Substitutions in a minibinder against bacterial quinone reductase

The target is a bacterial quinone reductase: MSQVHSIAVIVGSLRKDSINRKVARALAELAPPSLKLSIVEIGDLPLYNEDIDLDSPPAAYTAFREALQGADGFLFVTPEYNRSVPGALKNAIDVGSRPYGKSAWGKAKPAGVVSASPGAIGGFGANQHLRQCFVFLDVLCMQQPEAYLGNAGTFFDEHGKLSEKTRPFLQNIIDAFAGHVERTLKA

The starting minibinder: SKEEQREYYKELYEQGMKDAEKEAKETGDPELYAEGAYAAEAMYEYYMRKLDEEEEEEEEDDDDR

In silico complex, binder last:
Amino acid sequence: MSQVHSIAVIVGSLRKDSINRKVARALAELAPPSLKLSIVEIGDLPLYNEDIDLDSPPAAYTAFREALQGADGFLFVTPEYNRSVPGALKNAIDVGSRPYGKSAWGKAKPAGVVSASPGAIGGFGANQHLRQCFVFLDVLCMQQPEAYLGNAGTFFDEHGKLSEKTRPFLQNIIDAFAGHVERTLKA
Amino acid sequence: SKEEQREYYKELYEQGMKDAEKEAKETGDPELYAEGAYAAEAMYEYYMRKLDEEEEEEEEDDDDR
Repeated sequence: MSQVHSIAVIVGSLRKDSINRKVARALAELAPPSLKLSIVEIGDLPLYNEDIDLDSPPAAYTAFREALQGADGFLFVTPEYNRSVPGALKNAIDVGSRPYGKSAWGKAKPAGVVSASPGAIGGFGANQHLRQCFVFLDVLCMQQPEAYLGNAGTFFDEHGKLSEKTRPFLQNIIDAFAGHVERTLKA
Repeated sequence: SKEEQREYYKELYEQGMKDAEKEAKETGDPELYAEGAYAAEAMYEYYMRKLDEEEEEEEEDDDDR
């Protein structure tokens, strides 16, 4: 296809050198020409509170919602905290879902989830809990592959470069996501 | 090569299964084994199937059966 789809990438960890941020950047570099991935930061979003989301919501809420509304789809790249979705990421989901009836996550937009952990299990719980959120939000998550990236620190060499062994692995994920985006947006 | 990719995916699978068993034992939580084993197997099956499909396309054999 000749059209380029914009993808808002939501990284679930906030620290600068997180493994999930490295994975997100790698996926952005590997993305086929049909996708343009841009990270939308979530760290400055005040905890969701309906009392501050009235006629004059925080500027951070407005900016975040506008970035989501402008995207054709979403890619979540997240660690797992306490077998679940990190608090900052869940807060971003909540902020984007409001006000009721005007969700910035939109209607039937495509999404993907990649959970990555330096530990063994690769964020299974966070991955599944996010998918449950998407059911309510009417966000159409790519079902396969299920991307649970265990021991993700081994994906990068001592210089932060993606290893040649891992490149096809991540390439398959982003290519599948691109196909999902294309199919979803044509429907 | 595809043979190197198959070996890499097999290594990931074997390591994932070992890690799931270890974490379940260390925490005393058998559900962590089930979750880790599921995750390792789901990824392995997907990637191995993708490699099989790519080999079939490259061979381009007509199979009349």

Every structure and every effect on binding described here is predicted by computation, not measured.

1. Introduced into the binder, E23Y, L32V, E35N and E54D give a predicted affinity about equal to that of the template, meaning the best design so far (here, the starting one). The binder's Tyr23 rests on target Ile121 as Glu23 does, and Asn35 takes over Glu35's contact with target Phe124. Shortening binder Leu32 to valine leaves it only grazing target Arg83 and Ile121, and position 54 loses its faint touch on target Asn172. The set seems to trade like for like while giving up little that is essential, and the template stays as it is.

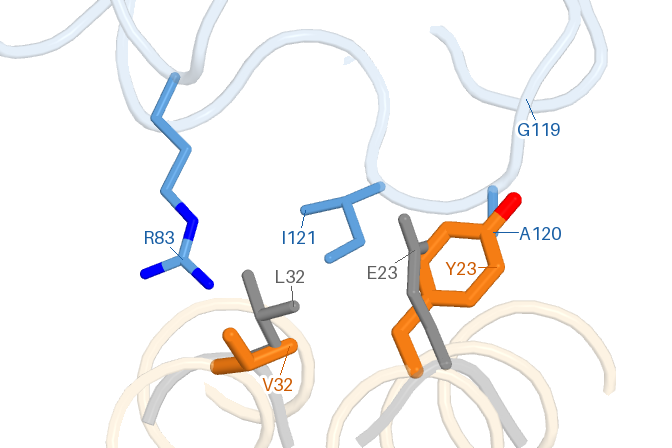
E23Y and L32V beside target Arg83, Ala120 and Ile121, with old side chains in gray, new ones in orange and target residues in blue. Dashes in these pictures mark polar contacts in a single prediction; some don't hold up in repeat predictions, and the text doesn't count them.

2. The Q15N, Y46R variant is predicted to bind the target worse. In the template, Gln15 on helix 1 only brushes target Asn151, while Tyr46 on helix 2 lies against target Gln144 and Pro145. The variant has no reliable docked position, so its contacts can't be read. Aromatic rings sit well on proline, and a flexible, charged arginine may be a poor stand-in, but this step doesn't separate the two substitutions. Neither is kept.

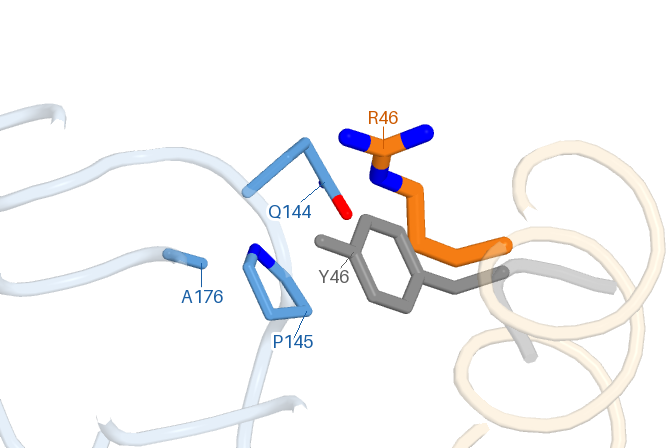
Y46R with target Gln144, Pro145 and Ala176.

3. By the model's reckoning, the variant with Y38H, A39E, A42L and M43F is a weaker binder than the template. All four lie on helix 2. The template's Tyr38 contacts target Phe124 and hydrogen-bonds to target Glu146, which its Ala42 just reaches. Binder Ala39 and Met43 lean on target Tyr148, with Met43 also meeting target Phe169. The variant can't be placed with confidence. Putting a carboxylate where a methyl group meets an aromatic ring is one plausible cost, and crowding from the larger side chains is another. The template is unchanged.

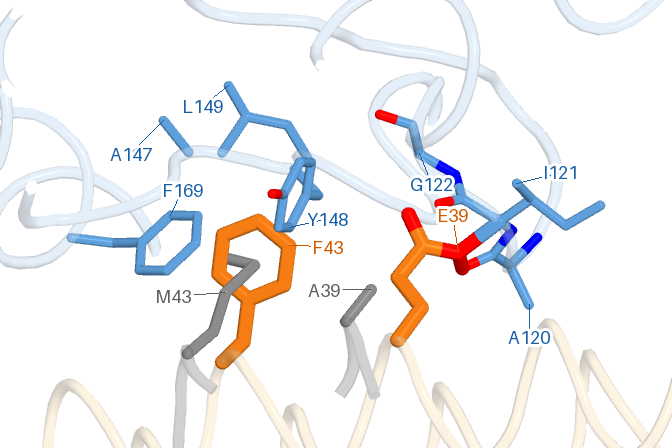
M43F and A39E among target residues including Ile121, Tyr148 and Phe169.

4. Together, E23G, D29N, G36Y and A42L are expected to leave the binder holding the target less tightly. They remove the side chain that binder Glu23 lays on target Ile121, and the charge that lets Asp29, in the binder's loop, pair with target Arg83. They also add bulk where binder Gly36 and Ala42 skim target Ile121 and Glu146, respectively. With no trustworthy model of the new complex, lost contacts and crowding both remain possible causes. The set is dropped.

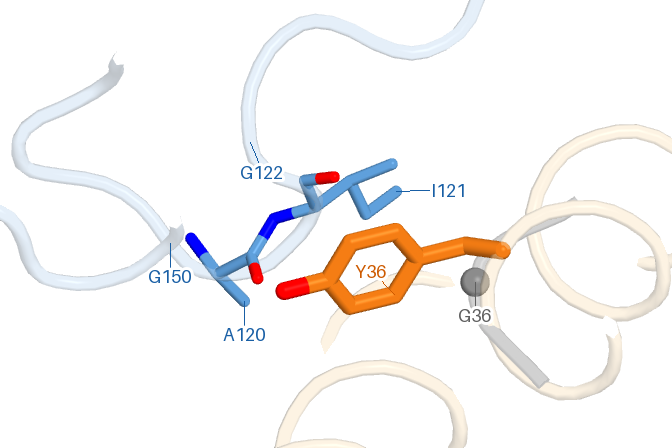
G36Y near target Ala120, Ile121 and Gly150, with the variant laid onto the template's pose.

5. The A39E, A42S, M43F, E54D variant probably binds the target worse, going by the prediction. Again no convincing binding mode emerges. In the template, Ala42 and Glu54 make only glancing contacts, whereas Ala39 and Met43 both sit against target Tyr148. A39E and M43F also appear in step 3, which casts suspicion on that pair without showing which, if either, is responsible. Nothing is carried forward.

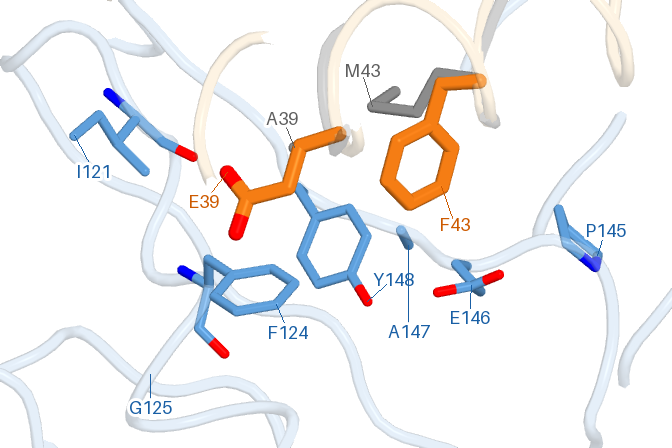
M43F and A39E near target Phe124, Glu146 and Tyr148, with the variant superimposed on the template's pose.

6. Introducing Y9S and Y46S compromises the computed affinity. The template's Tyr9, on helix 1, meets target Phe169, and its Tyr46 covers target Gln144 and Pro145. Serine keeps a hydroxyl but has none of the ring's broad surface. The variant's placement is uncertain, though losing a packing surface from each helix at once is a reasonable explanation. Both tyrosines stay in the template.

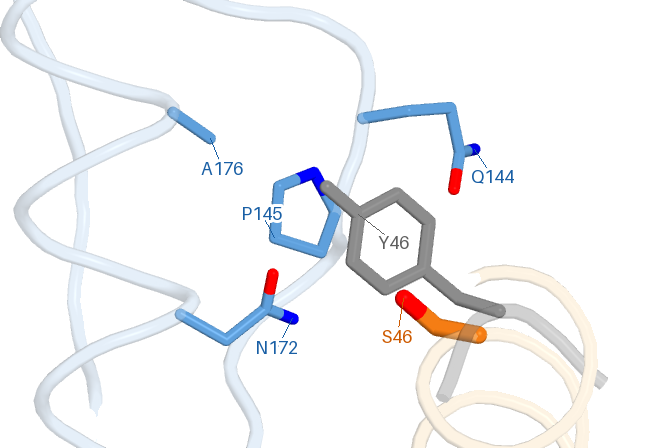
Y46S with target Gln144, Pro145, Asn172 and Ala176.

7. The Y8Q, D19W variant binds the target worse in the model. On the template's helix 1, Tyr8 lies along target Lys165 and Thr166 and hydrogen-bonds to the threonine, while Asp19 touches target Ala120 and hydrogen-bonds to target Asn151. No dependable structure shows what replaces these contacts. Glutamine may offer too little surface at the first site, or tryptophan too much bulk at the second. The pair is discarded.

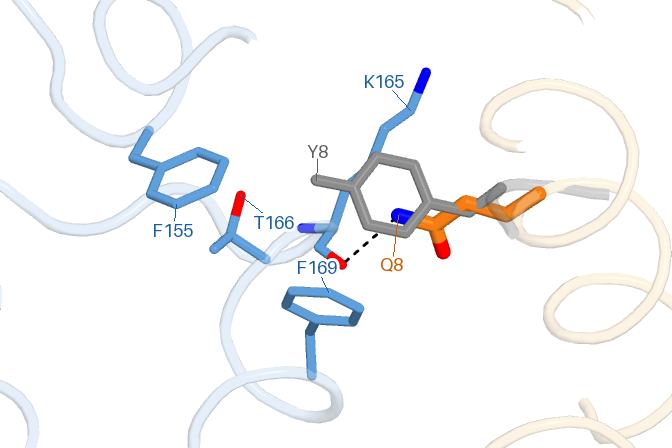
Y8Q with target Phe155, Lys165, Thr166 and Phe169.

8. As the model has it, the Y47D variant is as good a binder as the template. Binder Tyr47, on helix 2, contacts target Phe169 and Asn172, and aspartate keeps only the first. Meanwhile binder Gln5 gains a hydrogen bond to the backbone of target Lys165, and binder Tyr38 and Ala42 settle onto target Tyr148. The ring at 47 therefore looks dispensable, perhaps because small adjustments elsewhere make up for it. The substitution is not adopted.

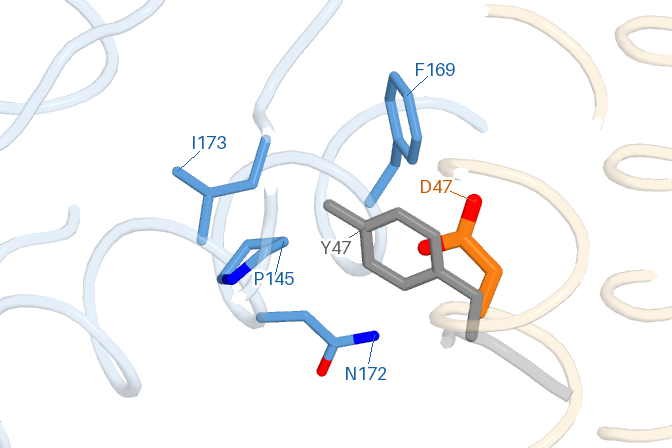
Y47D with target Pro145, Phe169, Asn172 and Ile173.

9. L12M and Y47S are predicted to leave the binder gripping the target more tightly. Binder Leu12, on helix 1, contacts target Phe169, whereas the longer, more flexible methionine reaches target Phe155 as well. Binder Ser47 hardly meets the target. Elsewhere, binder Gln5 and Glu23 hydrogen-bond to the target backbone at Lys165 and Ala120, and binder Tyr38 picks up target Tyr148. Binder Glu11 loses its salt bridge to target Lys165, and binder Tyr46 its contact with target Gln144. Methionine's fit against two aromatic rings is an appealing explanation, though it is never tested alone. Both substitutions enter the template.

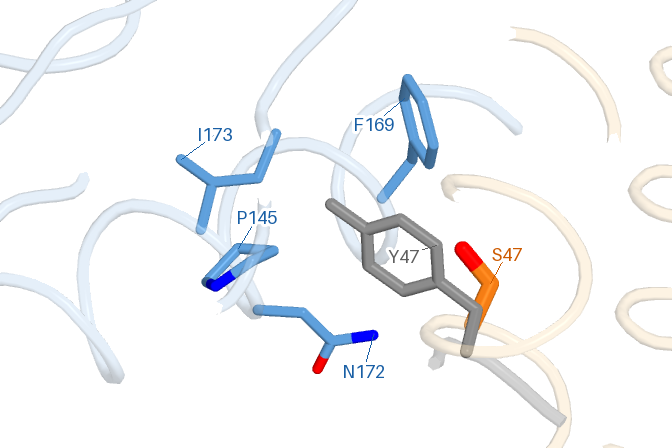
Y47S with target Pro145, Phe169, Asn172 and Ile173.

10. The G16N variant probably binds the target better, according to the model. With no side chain, binder Gly16 on helix 1 scarcely reaches target Ala120. Asparagine extends to a target loop, resting on Gly150 and hydrogen-bonding to Asn151. The gain belongs to this one substitution, presumably because a small amide fills unused space and finds a polar partner there. It comes even though binder Asp19 slips off target Ala120, and Asn16 joins the template.

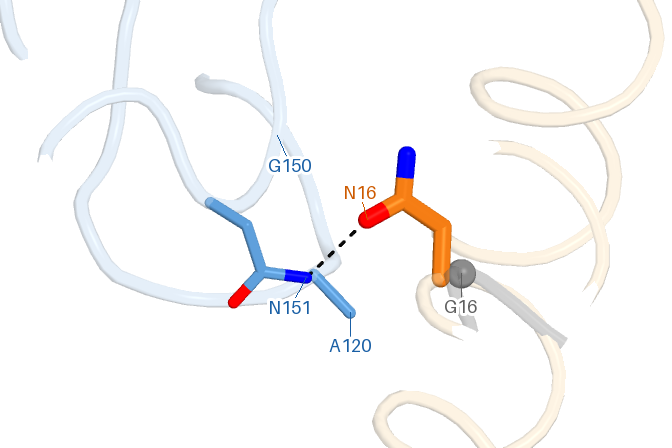
G16N with target Ala120, Gly150 and Asn151.

11. Introduced together, Q15L, E35I, A42R and E54N improve the predicted affinity. Binder Leu15 lies against target Asn151, which glutamine only grazes. Binder Ile35 gives up the salt bridge that Glu35 makes with target Arg83 in the current template, but offers target Ile121 and Phe124 a fully nonpolar partner. Binder Arg42 keeps alanine's contact with target Tyr148 while adding a salt bridge to target Glu146 and a hydrogen bond to target Gln144. Binder Asn54 has no consistent contact, losing the light touch on target Asn172. Better matching of both greasy and charged surfaces may explain the result, and all four are carried forward.

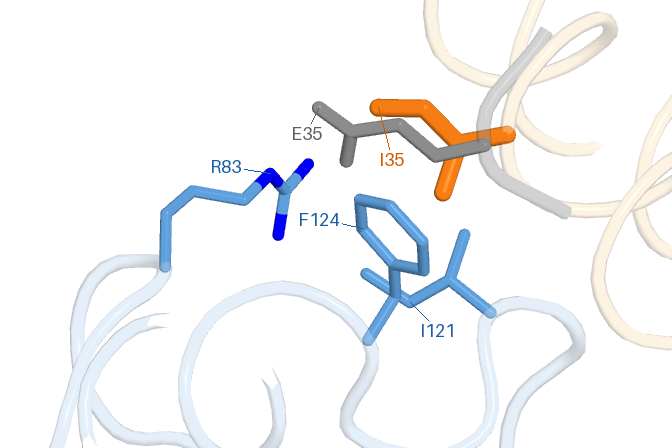
E35I with target Arg83, Ile121 and Phe124.

12. The D19S, L32V, Y46W, D62G variant is computed to bind the target better. Where binder Tyr46 touches only target Pro145, tryptophan's larger ring system also spans Asn172, Ile173 and Ala176 on a target helix. Binder Ser19 keeps the hydrogen bond to target Asn151 and tucks against target Ala120, and binder Glu23 closes onto target Gly119 and Ala120. Binder Val32 holds target Ile121 but lets go of Arg83, while position 62, in the binder's tail, stays uninvolved. Binder Met43 and Lys50 lose contact with target Ile173 and Asn172, respectively. The broader ring and the closer fit at the loop may both contribute. This variant becomes the template.

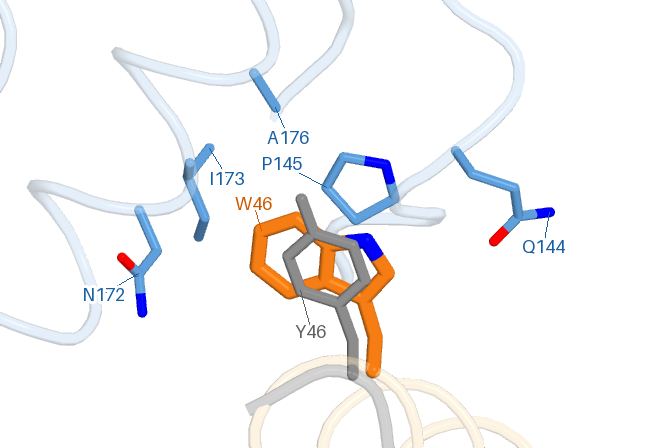
Y46W with target Pro145, Asn172, Ile173 and Ala176.

13. By the model's estimate, the variant with S19N, V32L, I35M and R42H is a weaker binder than the template. Binder His42 still touches target Tyr148 and hydrogen-bonds to the backbone of target Glu146, but the shorter, mostly neutral side chain forfeits arginine's salt bridge. Binder Asn19 keeps its bond to target Asn151 yet leaves target Ala120, and binder Glu23 stops packing against target Gly119 and Ala120. Binder Leu32 and Met35 retain the old contacts, with the methionine adding target Arg83. The lost charge pair and looser loop contact are the likeliest costs, and the template stands.

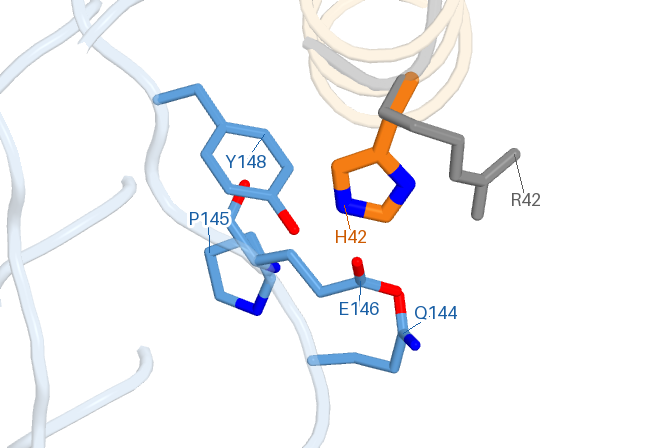
R42H with target Gln144, Pro145, Glu146 and Tyr148.

14. In the prediction, D29G and G36R leave the binder less tightly bound. Glycine in the binder's loop removes Asp29's salt bridge to target Arg83. Binder Arg36 presses on target Ala120 and Ile121, which Gly36 only skims, but also brings a positive charge close to that same Arg83. Binder Glu23 and Val32 lose their packing on target Ala120 and Ile121, respectively. Trading attraction for repulsion, with some crowding besides, would account for the decline. Neither substitution is retained.

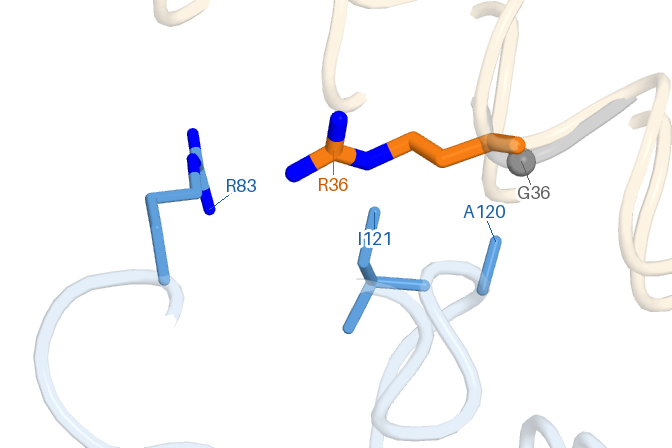
G36R with target Arg83, Ala120 and Ile121.

15. The K2F, L51A variant probably binds the target better, as modelled. Neither binder position, 2 on helix 1 or 51 on helix 2, makes a consistent target contact before or after. The one new interaction is a hydrogen bond from binder Asn54 to target Asn172. An indirect shift of the helices is conceivable, but the contacts don't really explain this gain. Both substitutions are kept.

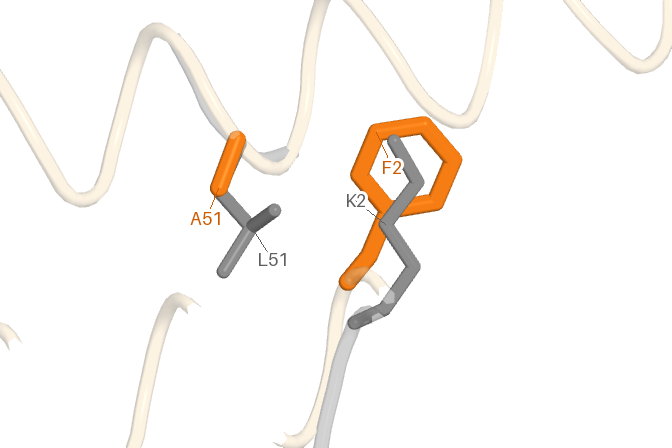
K2F and L51A on the binder, with no target residue near enough to be drawn.

The design from step 15 is the best overall and is predicted to be a far better binder than the starting one. It carries K2F, L12M, Q15L, G16N, D19S, L32V, E35I, A42R, Y46W, Y47S, L51A, E54N and D62G, and its interface is modelled with confidence.

The final sequence: SFEEQREYYKEMYELNMKSAEKEAKETGDPEVYAIGAYAAERMYEWSMRKADENEEEEEEDGDDR

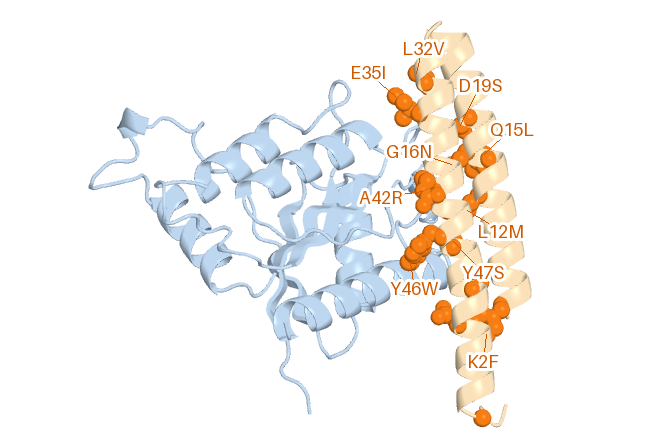
The whole final complex, with the target in pale blue, the binder in pale orange and the side chains that differ from the start as orange spheres.

Against this target, the predictions favor nonpolar and aromatic coverage from both binder helices. On helix 1, that means Tyr8 against target Lys165 and Thr166, Tyr9 on target Phe169, and a flexible Met12 reaching target Phe155 and Phe169. On helix 2, it means Val32 and Ile35 at the target's Ile121 and Phe124 patch, Ala39 and Met43 on target Tyr148, and a large aromatic at 46 bridging target Pro145 and the helix around target Ile173.

They also favor polar groups with specific partners: an acid at binder position 29 for target Arg83, Tyr38 and Arg42 for target Glu146, and small hydrogen-bonding residues, Asn16 and Ser19, for target Asn151. Only Asn16 is shown to help on its own, so the other preferences are inferred from contacts and grouped substitutions. Binder position 47 can do without its ring.

The variants predicted to bind more weakly suggest what to avoid in the binder: stripping the rings from 8, 9 or 46, putting bulk in place of Gly36, combining an acid at 39 with phenylalanine at 43, and giving up the charge pairs made by Asp29 and Arg42.